# Tuning an antibody against a BrnT family toxin

A tryptophan lies on a strand of this bacterial BrnT family toxin, at a site that also takes in loops and helices. The binder is an antibody Fv. Structures and outcomes here are computed rather than measured, with each change's effect inferred from how a model rates the predicted interface.

Target: MNGSRQLHFEWDAGKALSNVHKHGVAFTLAASVFRDPRIQTMFDEDHSNGEERWIASGLAANGMLLVVVYTWTEVDPINVNVRIISARKATAAEEDAYEDSL

Starting design: VH: EVQLVQSGAEVKKPGASVKVSCKASGYGFSHGAMHWVRQAPGQGLEWIGYIILINDATTYRRKFQGRVTMTADTSTSTVYMELSSLRSEDTAVYYCARDNLLILRRFIFAYWGQGTLVTVSS VL: DVQVTQSPSSLSASVGDRVTITCRSSQSLTSRYGTNVLSWYLHKPGKAPQLLIYEASNLASGVPDRFSGSGSGTDFTLTISSLQPEDFATYYCQQYAKGTSTFGQGTKVEIK

Here is the predicted structure of the unmutated complex.
């Protein structure tokens, strides 16, 4: 209720189907990355012209490390629209970046 | 550029609770984590935990589990840390510190609040 | 929790002196890919801590190059090549392995 943020996920249905074909990752799975308390992000400067576009690295609900490209739109103080653009498995190098584990 | 401004000093009795605020200004509030660090008199810095501003997920140092609660109010760009069941050992300056959630660079604190003195005395 | 211990606890030095502070960790802070999860901070009374060095050896933005960091594994060093008046402060190392963090107990650098 008070102060609790709500993320509302959306996407283009055609892009979601294409993403499964290309990368084997459903956008519904990609959305689960936003529950990872170890999430890491990067502003996508090259594609943020006219919208706030980001890249996240995080563990999905099935334990797979994903890289998710999304937009972030704050509708009001507690409601955020997160539009998923693409999602894929992390590369070995990106896994290394996420895991600073010992 | 990020500025963090904390609430003023507090005096509390043992057994009470204290809630310290940390208001952020500047770009990118939501894509960050706010950490809390304290320094008791004559002691070093002690990390308490953080809250992720994307999803309100929290991680607390084991020592503080059950006594600390961190919350965020995005409408005011403010993070709160509440510490309950206060003891004299909780007398300290409490700092908020910002982590930008950057890939490879979590837990790197370039931006800090000015500190809030909490005094617990009978 | 991973523990870090600094040495010395305090030291006295003059402007122009070379100062070396060590931080020793109870566990390795070097990832299998060479990243060191250790940072150094400067702290003066009445002020917020200031980041000096991150990932053991990277100089933070705006920090003078008289500060340097080195080390890997369990042993890390902060060096101030020529101490300046503004450098009299307490210095802390910070580890951030495994999604949590601890600070060393601090090293107070005092004017002689």
């Amino acid at each position: 209720m008070n102060g609790s943020r709500q993320l509302h996920f959306e996407w283009d249905a055609g892009k979601a189907l294409s993403n499964v074909h290309k990368h084997g990752v459903a956008f519904t799975l990609a959305a689960s990355v936003f529950r990872d308390p170890r999430i890491q992000t990067m502003f996508d400067e090259d594609h943020s012209n006219g919208e706030e576009r980001w890249i996240a690295s995080g563990l999905a609900a099935n334990g797979m490390l994903l890289v998710v490209v999304y937009t972030w739109t704050e509708v009001d103080p507690i409601n955020v629209n997160v539009r998923i653009i693409s999602a894929r498995k992390a590369t070995a190098a990106e896994e290394d970046a996420y895991e600073d584990s010992l | 550029e990020v500025q963090l401004v904390q609430s003023g000093a507090e005096v509390k009795k043992p057994g009470a609770s204290v809630k310290v605020s940390c208001k952020a200004s500047g770009y990118g509030f939501s894509h960050g984590a706010m950490h809390w660090v304290r320094q008791a008199p004559g002691q070093g810095l002690e990390w308490i935990g953080y809250i992720i501003l994307i999803n309100d997920a929290t991680t607390y140092r084991r020592k503080f589990q059950g006594r600390v609660t961190m919350t965020a109010d995005t409408s005011t760009s403010t993070v709160y840390m509440e510490l309950s069941s206060l003891r004299s050992e909780d007398t300290a300056v409490y700092y908020c510190a910002r982590d930008n959630l950057l890939i490879l660079r979590r837990f790197i604190f370039a931006y800090w609040g000015q500190g809030t003195l909490v005094t617990v005395s009978s | 929790d991973v523990q870090v211990t600094q040495s010395p606890s305090s030291l006295s030095a003059s402007v122009g002196d070379r100062v070396t502070i060590t931080c020793r960790s109870s566990q390795s802070l070097t990832s299998r890919y060479g990243t060191n999860v250790l940072s150094w901070y400067l702290h003066k009374p009445g002020k917020a801590p200031q980041l000096l060095i991150y990932e053991a050896s990277n100089l933070a933005s705006g920090v003078p190059d008289r500060f340097s960091g080195s080390g890997s594994g369990t042993d890390f060093t902060l060096t101030i090549s020529s101490l300046q008046p503004e450098d009299f402060a307490t210095y802390y190392c910070q580890q951030y392995a495994k999604g949590t963090s601890t600070f060393g107990q601090g090293t107070k650098v005092e004017i002689k």

Binder residues are marked HC (heavy chain) or LC (light chain) and numbered sequentially along each chain. Unmarked residues belong to the target.

## HC N55Y + HC R106M + LC R32N

HC N55 and HC R106 hydrogen-bond to the backbones of F34 and I39 respectively, and LC R32 forms a salt bridge with E99. What happens when all three are replaced? Predicted binding is far weaker. No reliable pose emerges; losing several polar links may be why, but no single change can be blamed.

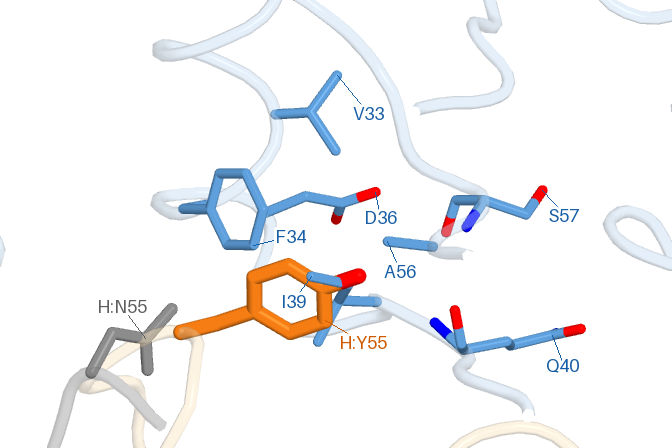
HC N55Y is overlaid on the earlier pose near F34, D36 and I39, with the old side chain gray, the new orange and target residues blue. Dashes in these pictures mark polar contacts in a single prediction; the text goes by what most predictions agree on, which may be fewer bonds.

## HC N55F

What if HC N55 alone trades its bond to F34 for a phenylalanine ring? Predicted affinity is about the same. The ring rests against F34, R35, D36, P37 and I39, but the pose shifts and HC I52 and HC A57 lose their packing on P37. Gains and losses probably cancel.

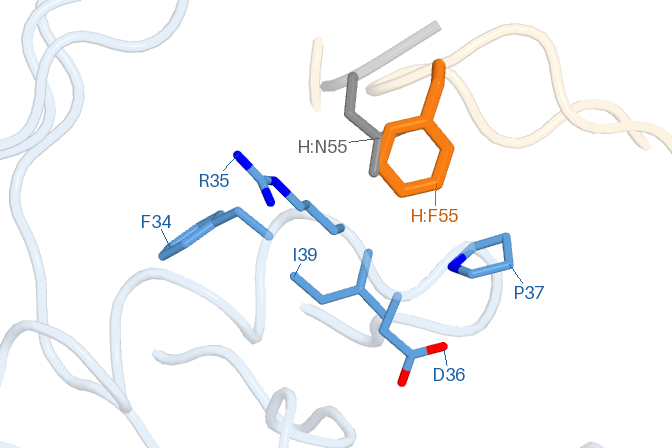
HC N55F is shown with F34, R35, D36, P37 and I39.

## LC Y33R

LC Y33 only grazes D96. How does arginine fare beside this acidic helix? Predicted binding hardly moves. The arginine lies against D96 and A97 and forms a salt bridge with D100, perhaps earning little because water competes for surface charges.

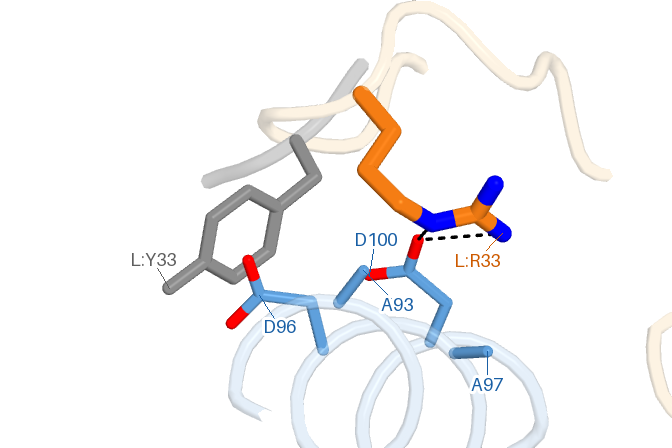
LC Y33R is shown with A93, D96, A97 and D100.

## LC Y33H

Would a smaller ring alter the faint contact of LC Y33 with D96 enough to matter? Predicted affinity holds steady. Histidine merely brushes D100, and a new hydrogen bond from HC D56 to S4 brings no evident benefit.

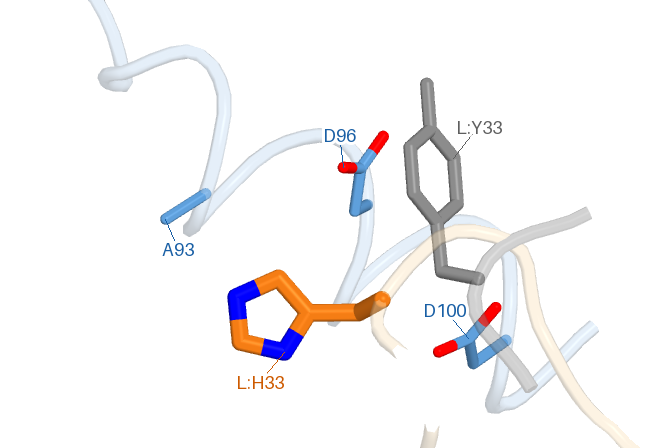
LC Y33H appears beside A93, D96 and D100.

## HC L104H

HC L104 rests on A97 and bonds to Q40 through its own backbone. What does histidine do here? It leaves predicted binding much as it was. The A97 contact survives, while the Q40 bond and some contacts elsewhere go. LC Y33 now reaches A97, which may partly compensate.

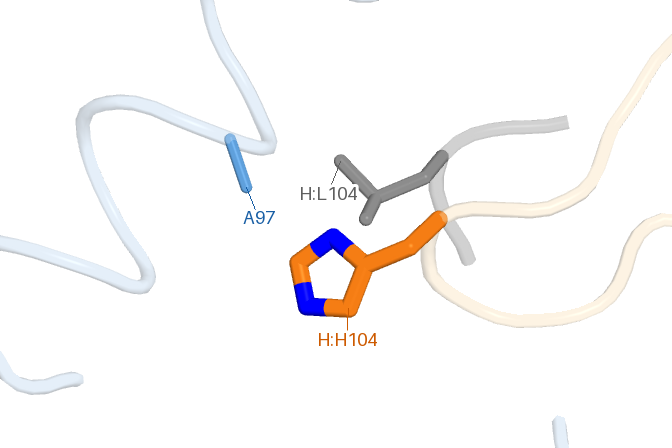
HC L104H appears beside A97.

## HC I54W

HC I54 sits against the hydrophobic I39 and W72. What comes of a much larger side chain? Predicted affinity is essentially unchanged. Tryptophan additionally reaches L7 and F34 and bonds to the F34 backbone, but HC S30 loses its packing on W72 and HC H31 its packing on Y70. The ring seems to gain at its neighbours' expense.

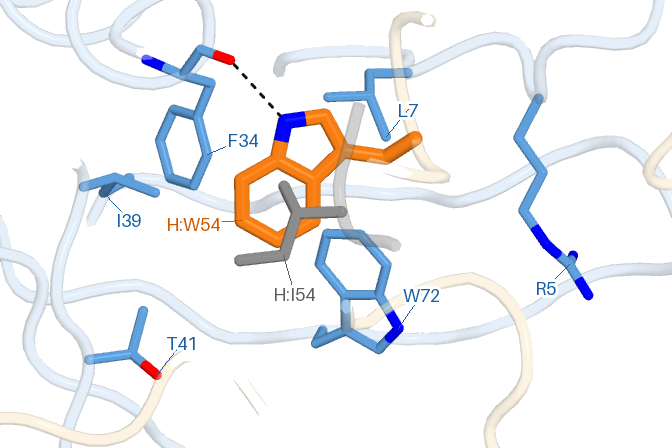
HC I54W is shown with L7, F34, I39 and W72.

## HC H31Y + HC I54R + LC Y33F

HC H31 nestles among T41, W54, Y70 and W72, hydrogen-bonding to Y70. HC I54 touches I39 and W72, and LC Y33 skims D96. How does this triple change fare? It is predicted to destabilize the complex severely, and the pose becomes uncertain. Tyrosine might crowd the aromatic cluster, or arginine might put charge on a hydrophobic patch.

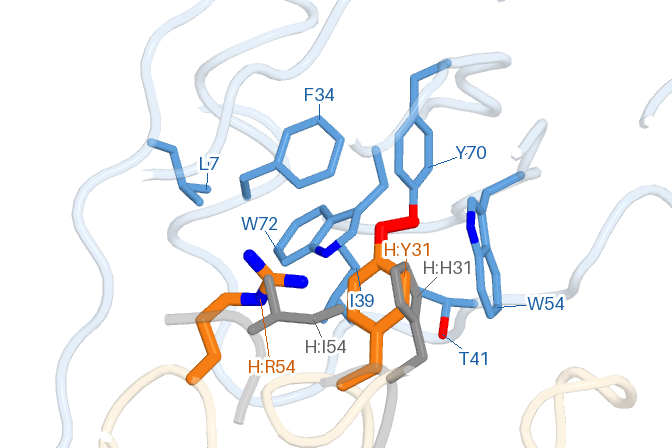
HC H31Y and HC I54R are shown with I39, W54, Y70 and W72.

## HC H31M + HC L104G + LC T30S

Suppose methionine replaces HC H31 in that cluster, glycine replaces HC L104 on A97, and serine replaces LC T30, which has no lasting contact. What follows? Predicted affinity is much lower. Without a trustworthy pose the cause is unclear, though glycine could loosen the third HC loop and methionine may fit poorly.

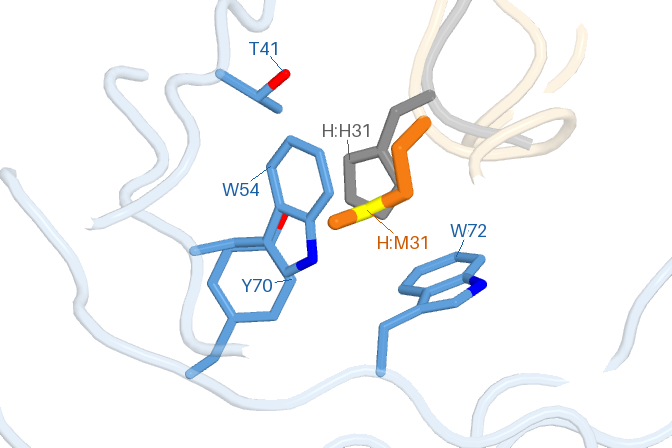
HC H31M appears with T41, W54, Y70 and W72.

## HC S30R

HC S30 hydrogen-bonds to R5 and E74 and touches W72. Does arginine suit this mixed setting? The change is predicted to diminish binding. Arginine pairs with E52 and bonds to R5 through its backbone, but gives up E74 and W72, while HC H31 loses its packing on Y70. The salt bridge apparently cannot repay the lost contacts around the aromatic cluster.

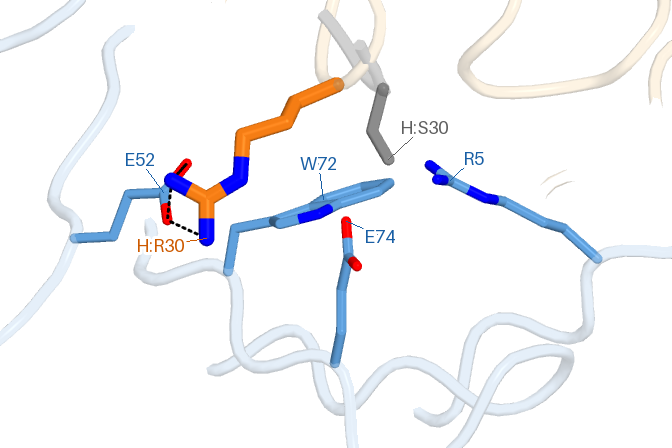
HC S30R is shown with R5, E52, W72 and E74.

## LC A97L

LC A97 scarcely reaches L102, the target's last residue. Does a longer side chain make a difference? Predicted binding stays level. Leucine also just grazes L102, probably burying little, although LC Y33 picks up A97.

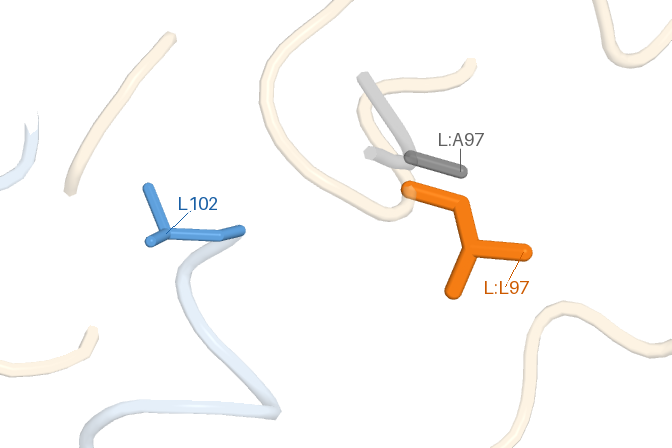
LC A97L appears beside L102.

## LC S28I

LC S28 has no consistent partner on the target. What does isoleucine bring? There is no appreciable shift in predicted affinity. Isoleucine finds no partner either, and new contacts of LC Y33 with A97 and LC K98 with L102 seem to count for little.

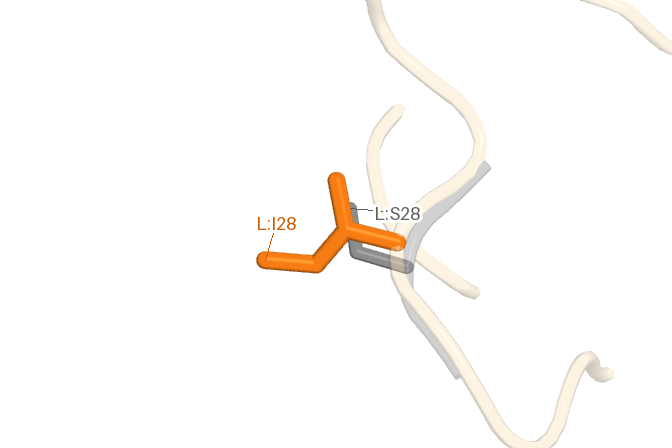
LC S28I is shown with the old binder overlaid on the new pose and no target residue near enough to draw.

## HC H31I + HC L104F + HC R106G

The working design is still the starting one, with HC H31 in the aromatic cluster, HC L104 on Q40 and A97, and HC R106 on I39 and Q40. What if these three change together? Predicted binding is much weaker, with no dependable pose. Both candidates that replace HC R106 fare badly, which hints that it matters, though neither isolates it.

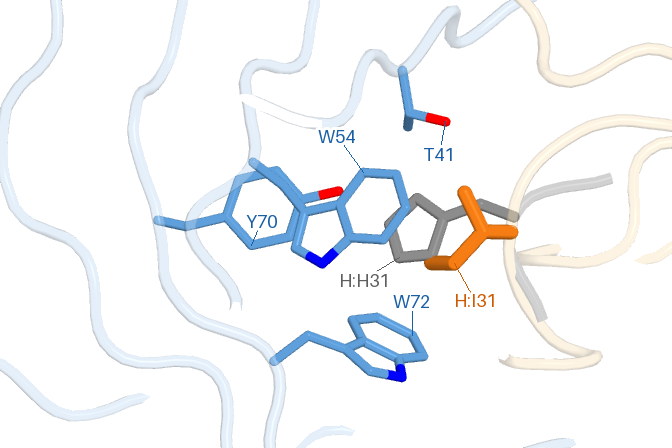
HC H31I is shown with T41, W54, Y70 and W72.

## HC H31A

What happens if HC H31, which touches T41, W54, Y70 and W72, shrinks to alanine? Predicted binding is stronger, and this becomes the working design. Alanine touches only W54, but the backbone of HC G32 now bonds to T41, HC I54 reaches F34, and HC L101 moves its backbone pairing from T41 to F43. A small residue probably lets the loops settle differently against the strand. That would fit the poor showing of tyrosine, methionine and isoleucine here, although each came with other changes.

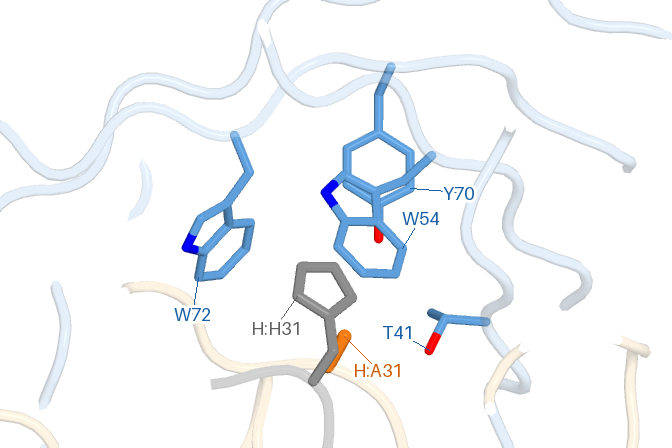
HC H31A appears with T41, W54, Y70 and W72.

## HC I52T

HC I52 now only brushes P37 and I39. How does threonine compare? It is predicted to stabilize the complex and is carried forward. Threonine hydrogen-bonds to the P37 backbone, and HC L102 gains F43, while HC R106 lets go of R38. An exposed backbone likely suits a hydroxyl better than loosely fitting hydrocarbon.

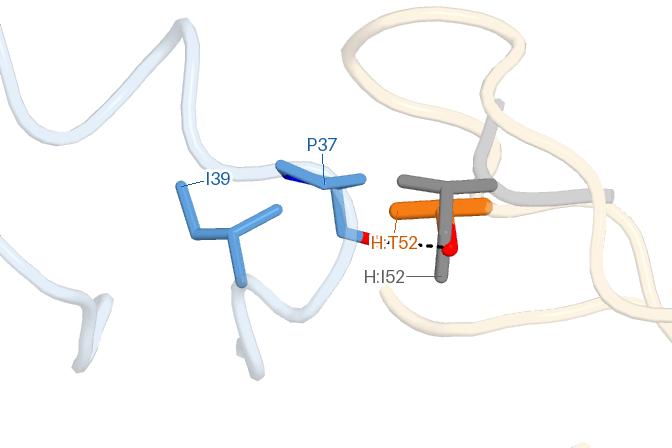
HC I52T is shown with P37 and I39.

## HC S30F + HC D99Q + LC Y33I

In the working design, HC S30 bonds to R5 and touches W72, HC D99 has no stable contact, and LC Y33 lies on A92 and D96. What does replacing all three do? Predicted affinity is higher, and all three changes are kept. HC F30 meets W54, Y70 and W72, HC Q99 grazes Q40 and T41, and LC I33 covers A92, A93 and D96. Elsewhere, HC R105 bonds to S101, and HC R106 swaps the backbone of I39 for that of R38, despite the nearby like charge. Phenylalanine may occupy the surface that HC H31 vacated, but the credit cannot be divided.

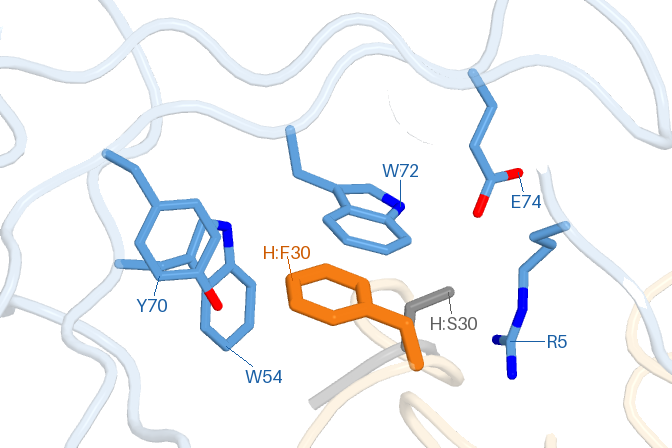
HC S30F is shown with R5, W54, Y70, W72 and E74.

## The resulting design and what the target wants

The best design overall carries HC S30F + HC H31A + HC I52T + HC D99Q + LC Y33I, and its predicted binding is far stronger than at the start.

Final design: VH: EVQLVQSGAEVKKPGASVKVSCKASGYGFFAGAMHWVRQAPGQGLEWIGYITLINDATTYRRKFQGRVTMTADTSTSTVYMELSSLRSEDTAVYYCARQNLLILRRFIFAYWGQGTLVTVSS VL: DVQVTQSPSSLSASVGDRVTITCRSSQSLTSRIGTNVLSWYLHKPGKAPQLLIYEASNLASGVPDRFSGSGSGTDFTLTISSLQPEDFATYYCQQYAKGTSTFGQGTKVEIK

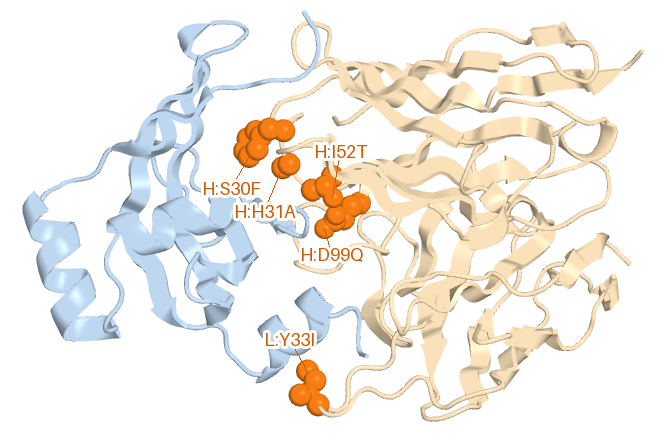
The final complex shows the target in pale blue and the binder in pale orange, with changed side chains as orange spheres.

The predictions favor covering W54, Y70 and W72 with an aromatic side chain at HC 30 beside a small one at HC 31, supported by HC Y27 and a hydrophobic HC 54. They favor a small polar residue at HC 52, though its bond to P37 is not evident in the final interface.

The strand from Q40 to F43 takes backbone bonds from HC G32, HC L101 and HC R106, and hydrophobic packing from HC L102 and HC L104. The acidic stretch from E95 to D100 pairs with HC R105, HC R106 and LC R32.

The predictions argue against arginine at HC 30, and against combinations that put another large residue at HC 31 or remove HC R106. Extra contacts alone, whether from bulkier side chains or at the light chain's edge, do little for predicted affinity.